The residue that stands out on this target is a loop tryptophan, a broad aromatic surface with arginines, acids and prolines nearby. The target is a DinB family protein from Actinomycetes, and the binder is a 70-residue minibinder. Everything said here about structure or binding comes from computational prediction, and nothing was measured.

Target sequence: MTEQFRVDPPTVADERAMLQGYLDFHRGTLLWKLSGLTDEQLVQRAVDPSSMSLIGLVRHMSEVEKYWFHRALAGHDSPPKYWSAEFPDGDFDHVDPAIVAEDLEDFRQIVKTSDALAANYALADTFLRPGQEPPHSLRYLYMHMIQEYARHNGHADLLRQRLDGATGE

Starting binder sequence: SFGDEPLDGLSTAEVKERFRRHYALYREALRRKAAGVPGDNEEIIREFARYLKRNPRADDLFYGEGGYSR

Structure prediction before any mutation:
């Protein structure tokens, strides 16, 4: 799925399809907000004093996808890609125009893996995060991811507006 | 030094309490490093990184406490 193509969420569907549709819509919206900009614009921290940039938001959502779907739900060894104890904000702090294309391709592959893993579970299935209580359900996970993307798409709207004046959801 | 003691067998509350003590030292070292204050800040940060690597329960708490960017 390219960033030029967003599919609206279904208006009537079963719960799984509704959750997946809203998640996919927000994933697509994030990528769409980057469209038409140069790599230099994508790394720009356009809303002072925030360190957020459009590519930084993509890098951030890659980490959130990896943690929730790959590590927490599926139990995979999925260490952070951009975060570390030395650089806890490495998703935002270490953006670089030279690696924007790699960051975007990695995000697309991470999302693809997330969906493949989630397909093995029912919405009511629960999982335990190491060191965390209480258990979480896949239903909760979808709602949380939709919340995360929606919030960050709001940030992306403001960043995009500052970069080139574009508006719109 | 950061705890070499395993977290296995500890209650959730005990794990959180130990983690928060180490996390506070780590956060102070980050702040001192950013401010240019002399000390063993880099060593403290590296030891905390090893602590997380050795202790998945601590690593998950680090994520949940907002240790990584939000």
């Amino acid at each position: 799925m390219t960033e030029q193509f967003r599919v609206d969420p279904p208006t009537v569907a079963d719960e799984r399809a509704m959750l997946q549709g809203y998640l996919d819509f927000h994933r697509g919206t994030l990528l769409w907000k980057l469209s038409g900009l140069t790599d230099e614009q994508l790394v720009q921290r356009a809303v002072d004093p925030s360190s957020m940039s459009l590519i930084g938001l993509v890098r951030h959502m890659s980490e959130v996808e990896k943690y929730w779907f790959h590590r927490a739900l599926a139990g995979h060894d999925s260490p952070p890609k951009y975060w570390s104890a030395e650089f806890p904000d490495g998703d935002f702090d270490h953006v670089d125009p030279a690696i924007v294309a790699e960051d975007l391709e990695d995000f697309r592959q991470i999302v693809k893996t997330s969906d493949a893993l989630a397909a093995n579970y029912a919405l009511a299935d629960t999982f335990l995060r190491p060191g965390q209580e209480p258990p979480h359900s896949l239903r909760y996970l979808y709602m949380h991811m939709i919340q995360e993307y929606a919030r960050h798409n709001g940030h992306a709207d403001l960043l995009r507006q500052r970069l080139d004046g574009a508006t719109g959801e | 030094s950061f705890g070499d003691e395993p977290l296995d067998g500890l209650s959730t509350a005990e794990v959180k309490e130990r983690f928060r003590r180490h996390y506070a030292l780590y956060r102070e070292a980050l702040r001192r490093k950013a401010a240019g204050v002399p000390g063993d800040n880099e060593e403290i940060i590296r030891e905390f990184a090893r602590y997380l690597k050795r202790n998945p329960r601590a690593d998950d708490l680090f994520y949940g406490e907002g240790g990584y960017s939000r």

That tryptophan is W83. Around it on the target lie Y67 and R71 on a helix, the loop stretch S84 to D89, and a second loop running from R129 to E133. In the starting design, the binder's helix 1 put Y26 on A85 and L30 on P88. Its helix 3 did most of the rest: R57 lay against G131, D59 and D60 both formed salt bridges with R71, and Y63 packed on Y67 and W83. Each design below was compared with the best one so far, which I'll call the baseline.

The first design carried D60Q. D60, on helix 3, formed a salt bridge with the target's R71 and packed on P130. The calculation rated the change as neutral, so the baseline stayed as it was. Q60 kept the P130 contact but lost the salt bridge, and the backbone of G64 picked up a hydrogen bond to R129. D59 also paired with R71 in the starting design, which may be why losing one acid cost so little.

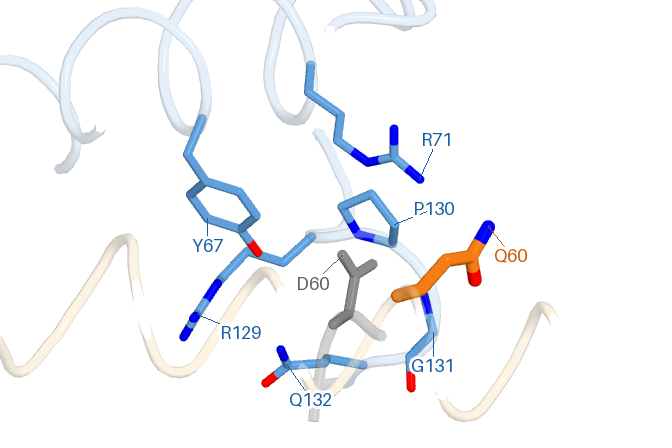
Close-up of D60Q, old side chain gray, new one orange and target residues blue: Y67, R71, R129, P130, G131 and Q132. Each close-up shows one of several predicted models, with close polar atoms joined by dashes; the description keeps to bonds found in a majority of the models.

Next came F48Y, on helix 2, where F48 made only slight contact with the target's A85. This design was much less likely to bind, by the model, and was dropped. Y48 could not be placed with confidence, so the contacts don't explain the size of the loss.

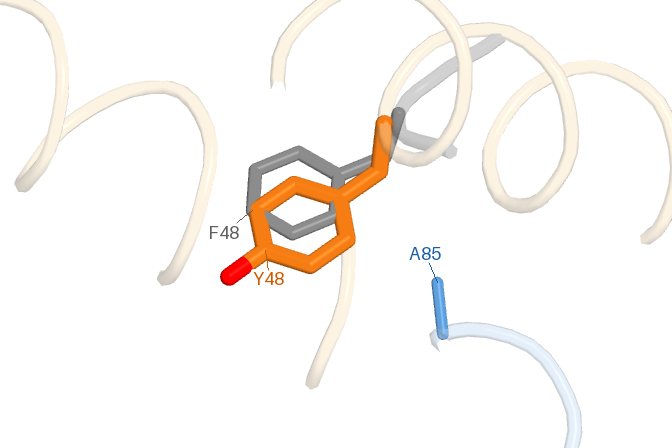
Close-up of F48Y, with the variant laid onto the earlier design's pose; target residue A85 is drawn.

G67I was tried near the end of helix 3, where G67 had no lasting contact with the target. The calculation favored this design, and it became the baseline. I67 packed on the target's E63, V64, Y67 and W83, while the binder's F62 also came to rest on W83. The likely reason is size: isoleucine offers a nonpolar surface that glycine lacks.

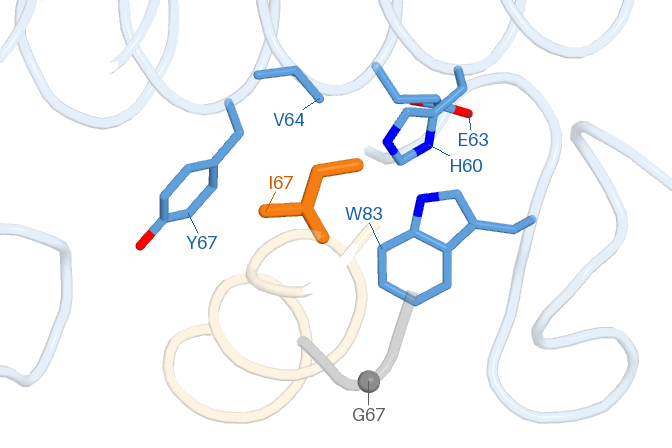
Close-up of G67I, with the old binder laid onto the new pose; target residues H60, E63, V64, Y67 and W83 are drawn.

The following design had L61Q, also on helix 3. L61 packed on G131 and Q132 of the target. The model saw no real difference in binding, and the baseline was kept. Q61 swapped the packing for a hydrogen bond to the backbone of G131, and K16 gained one to Q132. A polar side chain probably suits this polar loop about as well as a greasy one.

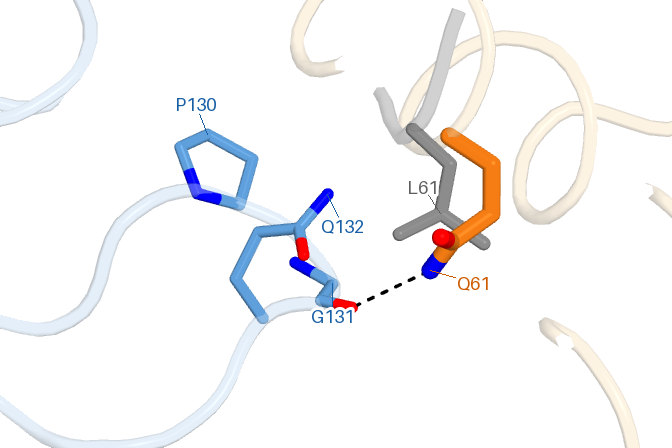
Close-up of L61Q; target residues P130, G131 and Q132 are drawn.

L30H/Y63H paired a substitution on helix 1 with one on helix 3. L30 packed on P88. Y63 packed on Y67, R71, P79, P80 and W83 and hydrogen-bonded to the backbone of S78. Predicted binding came out level with the baseline, which did not change. H30 still touched P88 and added a hydrogen bond to the backbone of A85; H63 kept all its packing and hydrogen-bonded to R71 instead of S78. With so much contact retained, a level result is unsurprising, though the pair can't show what either substitution did alone.

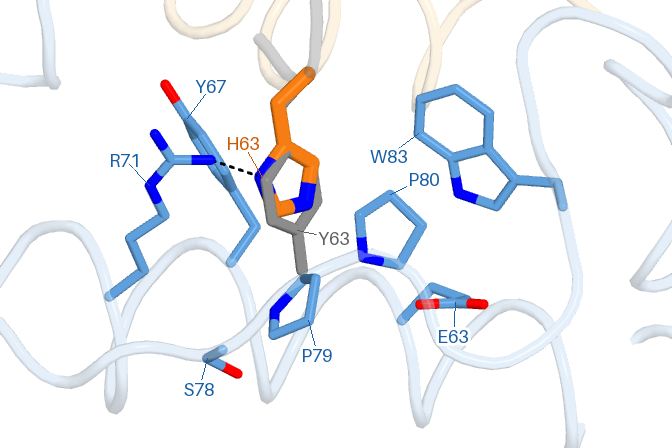
Close-up of Y63H; target residues E63, Y67, R71, S78, P79, P80 and W83 are drawn.

F62I changed the helix 3 phenylalanine that packed on W83, S84 and A85. The calculation strongly disfavored it, and the baseline stood. I62 touched only W83, and both Y63 and I67 lost their packing on that tryptophan; a new hydrogen bond from S69 to D89 did not make up for it. Isoleucine is smaller and has no aromatic ring, so it probably filled this part of the site poorly.

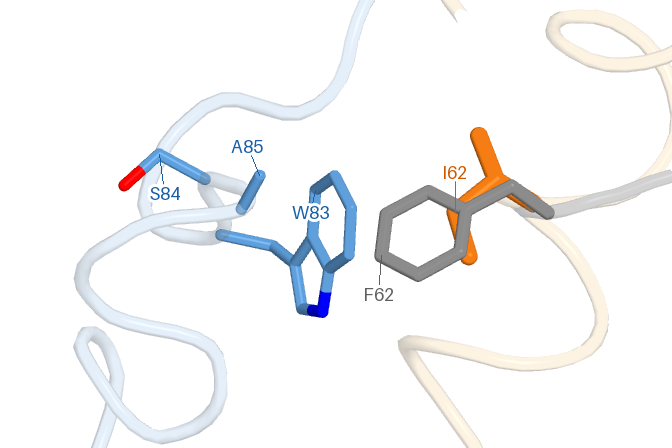
Close-up of F62I; target residues W83, S84 and A85 are drawn.

G64Q placed a side chain in the middle of helix 3, where G64 had offered only a backbone hydrogen bond to R129. The substitution was predicted to strengthen binding and was carried forward. Q64 packed on and hydrogen-bonded to the target's Y67. D60 left its salt bridge with R71 and made the same two kinds of contact with Y67, while R57 packed on G131. Glutamine can offer both polar and nonpolar contact to a tyrosine, which is the plausible gain over glycine.

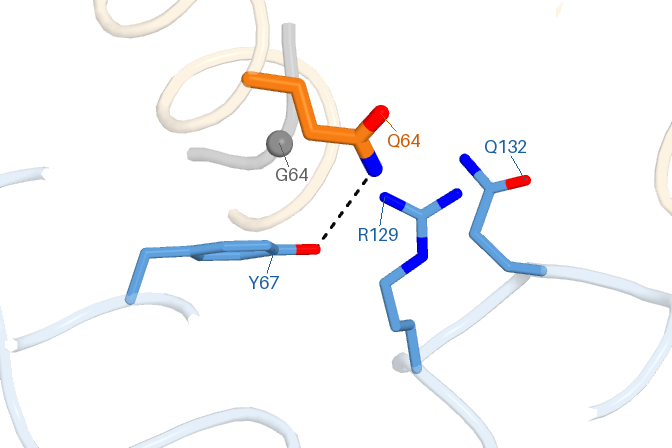
Close-up of G64Q; target residues Y67, R129 and Q132 are drawn.

T12D/D60F came next. T12, on helix 1, lay loosely near G131, Q132 and E133, while D60 now packed on Y67 and P130 and hydrogen-bonded to Y67. By the model, this design was far less likely to bind, and the baseline was retained. F60 actually packed more widely, on Y67, R71, A72, R129 and P130, but D12 sat close to the target's E133. Two like charges there may have hurt, as may the loss of the acid at 60; the pair doesn't separate them.

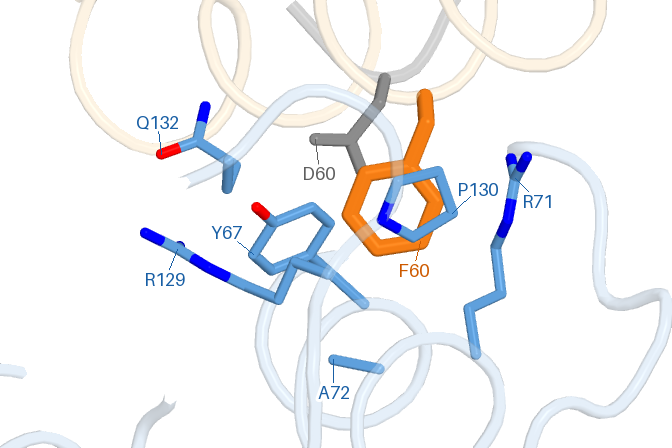
Close-up of D60F; target residues Y67, R71, A72, R129, P130 and Q132 are drawn.

Q64A went back to the helix 3 position that packed on and hydrogen-bonded to Y67. It was predicted to weaken binding, clearly though not drastically, and was not kept. A64 had only a faint contact with R129, and Y63 lost its hydrogen bond to the target's E63. Alanine is too short and nonpolar to replace what glutamine gave Y67, which probably accounts for the drop.

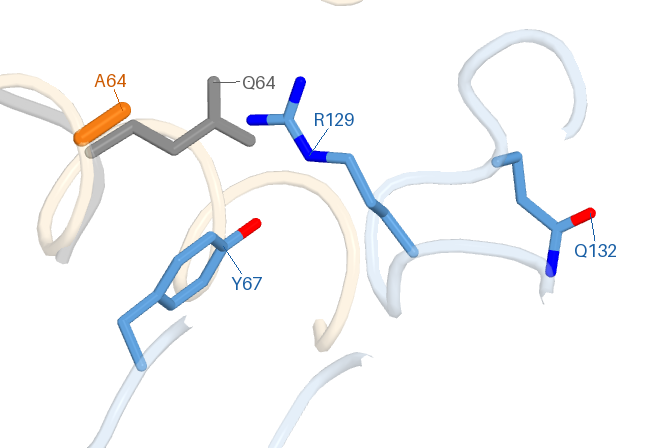
Close-up of Q64A; target residues Y67, R129 and Q132 are drawn.

D59M altered the helix 3 aspartate in a salt bridge with R71. The calculation neither favored nor disfavored it, so the baseline remained. M59 packed on R71 and P80 instead, and several contacts of Y63 shifted nearby. The new nonpolar contact may have offset the lost charge pairing.

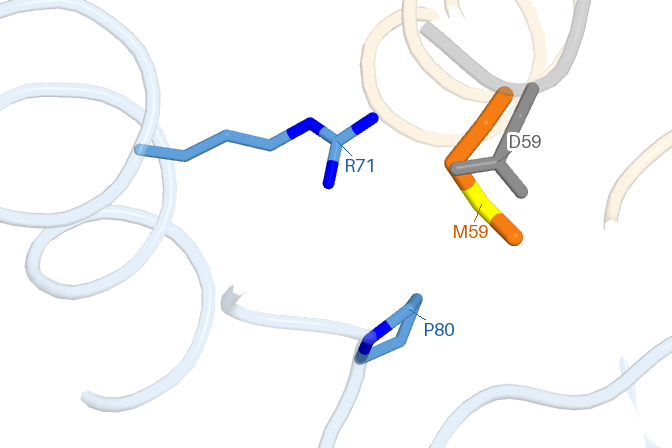
Close-up of D59M; target residues R71 and P80 are drawn.

Q64D tested an acid where Q64 packed on and hydrogen-bonded to Y67. This design was heavily disfavored by the calculation, and the baseline held. On paper D64 looked good: it kept both contacts with Y67 and added a salt bridge with R129. But it also sat near E133, R57 lost its packing on G131, and D60 left Y67 for R71. Repulsion from E133 is a likely cost, though the contacts alone don't fully explain so large a fall.

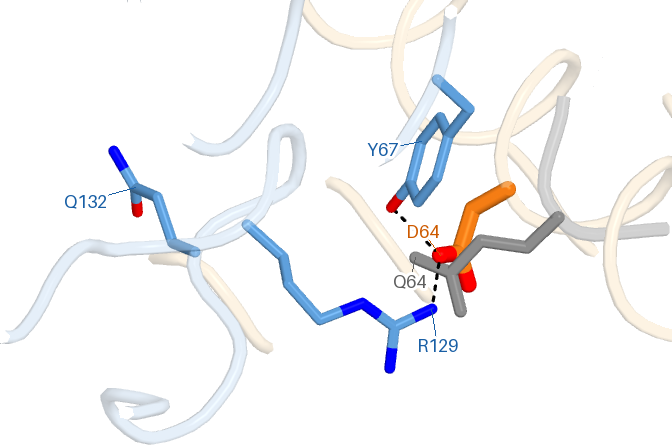
Close-up of Q64D; target residues Y67, R129 and Q132 are drawn.

Y63D/G66R changed two helix 3 positions together. Y63 packed on E63, Y67, R71, P80 and W83 of the target and hydrogen-bonded to E63, while G66 came only loosely near H60 and W83. The design was more likely to bind, by the model, and became the baseline. D63 formed a salt bridge with R71, hydrogen-bonded to W83 and still packed on Y67. R66 packed on W83 and P88, hydrogen-bonded to the backbone of P88 and formed a salt bridge with D89. Each new charge met its opposite, which probably helped, but the split between the two is unknown.

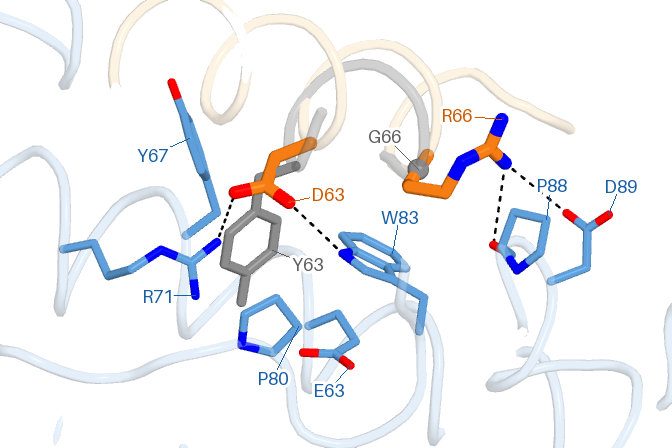
Close-up of Y63D/G66R; target residues E63, Y67, R71, P80, W83, P88 and D89 are drawn.

R57E/F62Q again touched helix 3 twice. R57 packed on G131 and hydrogen-bonded to its backbone; F62 packed on S84, A85 and P88. Binding was predicted to weaken severely, and the baseline was unchanged. E57 kept only the packing, Q62 had little more than a brush with P88, and R66 lost its links to D89 and to the backbone of P88. New salt bridges from R27 to D89 and K33 to E86 didn't compensate. Loss of the aromatic ring at 62 is a likely contributor, but the pair leaves the shares open.

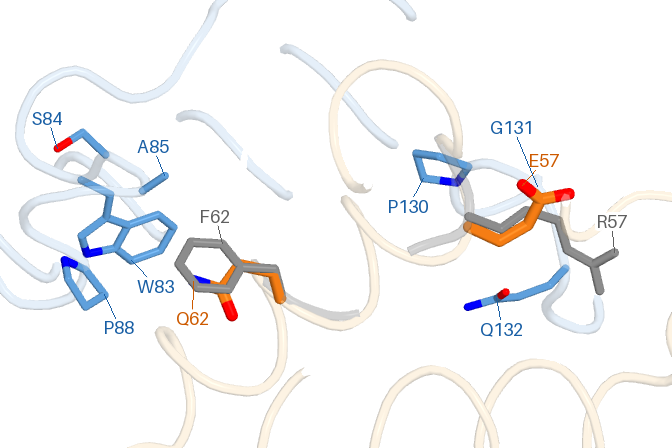
Close-up of R57E/F62Q; target residues W83, S84, A85, P88, P130, G131 and Q132 are drawn.

R31E reversed a charge on helix 1, at a residue with no lasting target contact. The model scored the two designs as equals, and the baseline stayed. E31 made no lasting contact either, which fits a position away from the interface.

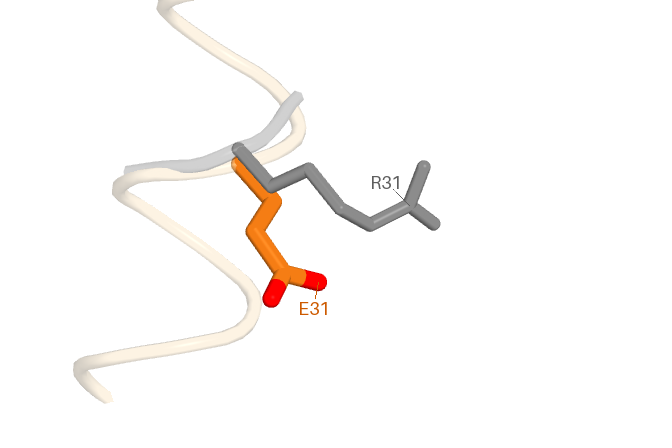
Close-up of R31E; no target residue is close enough to be drawn.

P6T/D40N altered two loop positions, neither in lasting contact with the target. Predicted binding was essentially unchanged, and so was the baseline. T6 and N40 made no lasting contacts, so there was little to gain or lose at the interface.

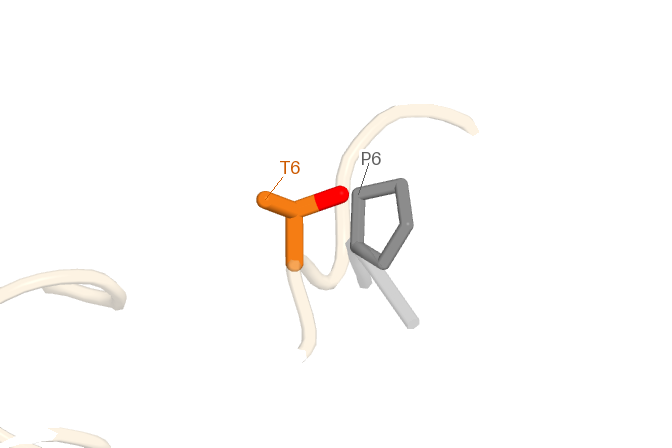
Close-up of P6T; no target residue is close enough to be drawn.

F48M/L52D changed two helix 2 residues, each only lightly touching A85. The design was much less likely to bind, by the model, and was set aside. Neither M48 nor D52 kept a lasting contact. Such slight contacts don't explain a large loss; these residues may matter more to the binder's own fold, but that is a guess.

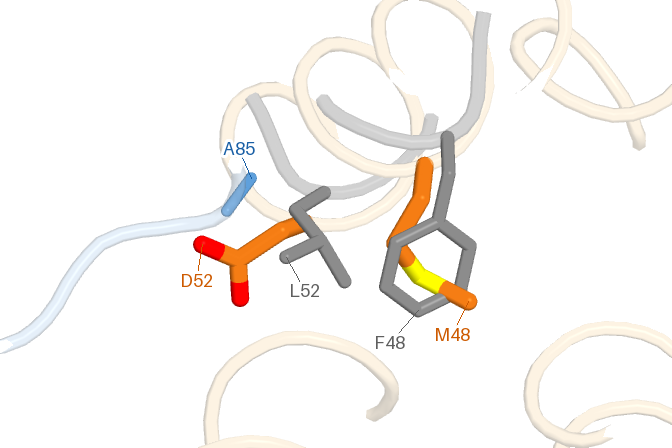
Close-up of F48M/L52D; target residue A85 is drawn.

V37E put an acid in a loop, where V37 had no lasting contact with the target. The calculation showed no meaningful preference, and the baseline was kept. E37 also stayed clear of the target, consistent with a position that plays no direct part in binding.

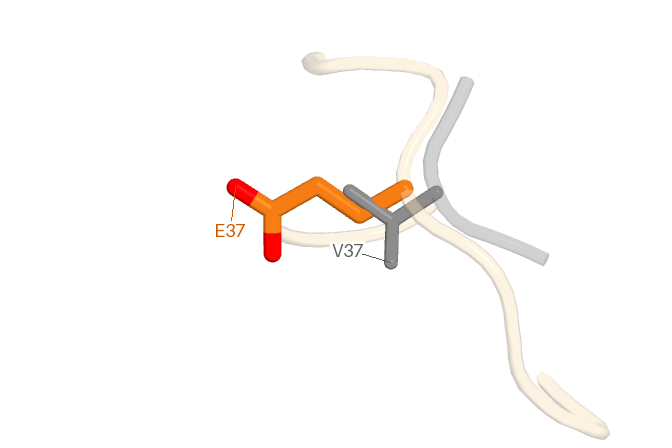
Close-up of V37E; no target residue is close enough to be drawn.

The best design overall was therefore the Y63D/G66R one, which also carried G67I and G64Q. It was predicted to bind far better than the starting design, with a confidently modelled interface.

Final binder sequence: SFGDEPLDGLSTAEVKERFRRHYALYREALRRKAAGVPGDNEEIIREFARYLKRNPRADDLFDQERIYSR

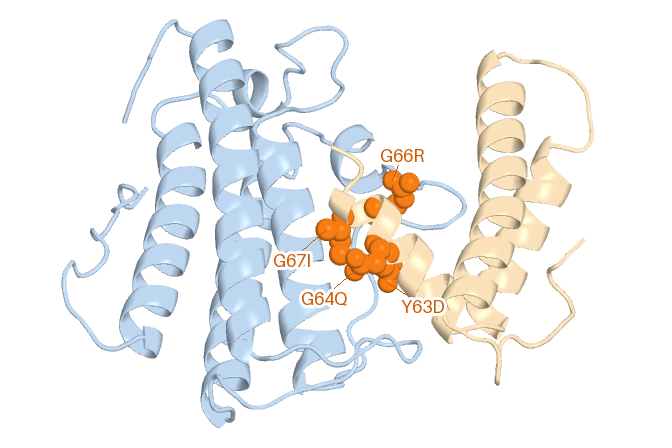
The whole final complex, target pale blue and binder pale orange, with the side chains that differ from the start as orange spheres.

So what does this target want from a binder? The predictions favor a helix that covers W83 and Y67 and matches the charges around them. Position 67 wants a bulky nonpolar side chain, since isoleucine beat glycine. Position 62 wants phenylalanine: isoleucine fared far worse, and so did glutamine, though that came alongside R57E. Position 64 wants a neutral polar side chain long enough to engage Y67, as glutamine outdid glycine, alanine and aspartate.

Aspartate at 63 and arginine at 66 were favored as a pair, facing R71 and D89 respectively. Keep in mind that neither was tested alone. New acids near E133 are best avoided: both designs that placed one there did badly, though one also carried D60F. In the final model, K16 formed a salt bridge with E133, which is the better charge match.

Some positions looked forgiving. Glutamine at 60 or 61 and methionine at 59 made little difference in the baselines where they were tried, and neither did the changes at 6, 31, 37 and 40, away from the target. F48 is the one to leave alone despite its slight contact, because both designs that replaced it were strongly disfavored, one of them with L52D as well.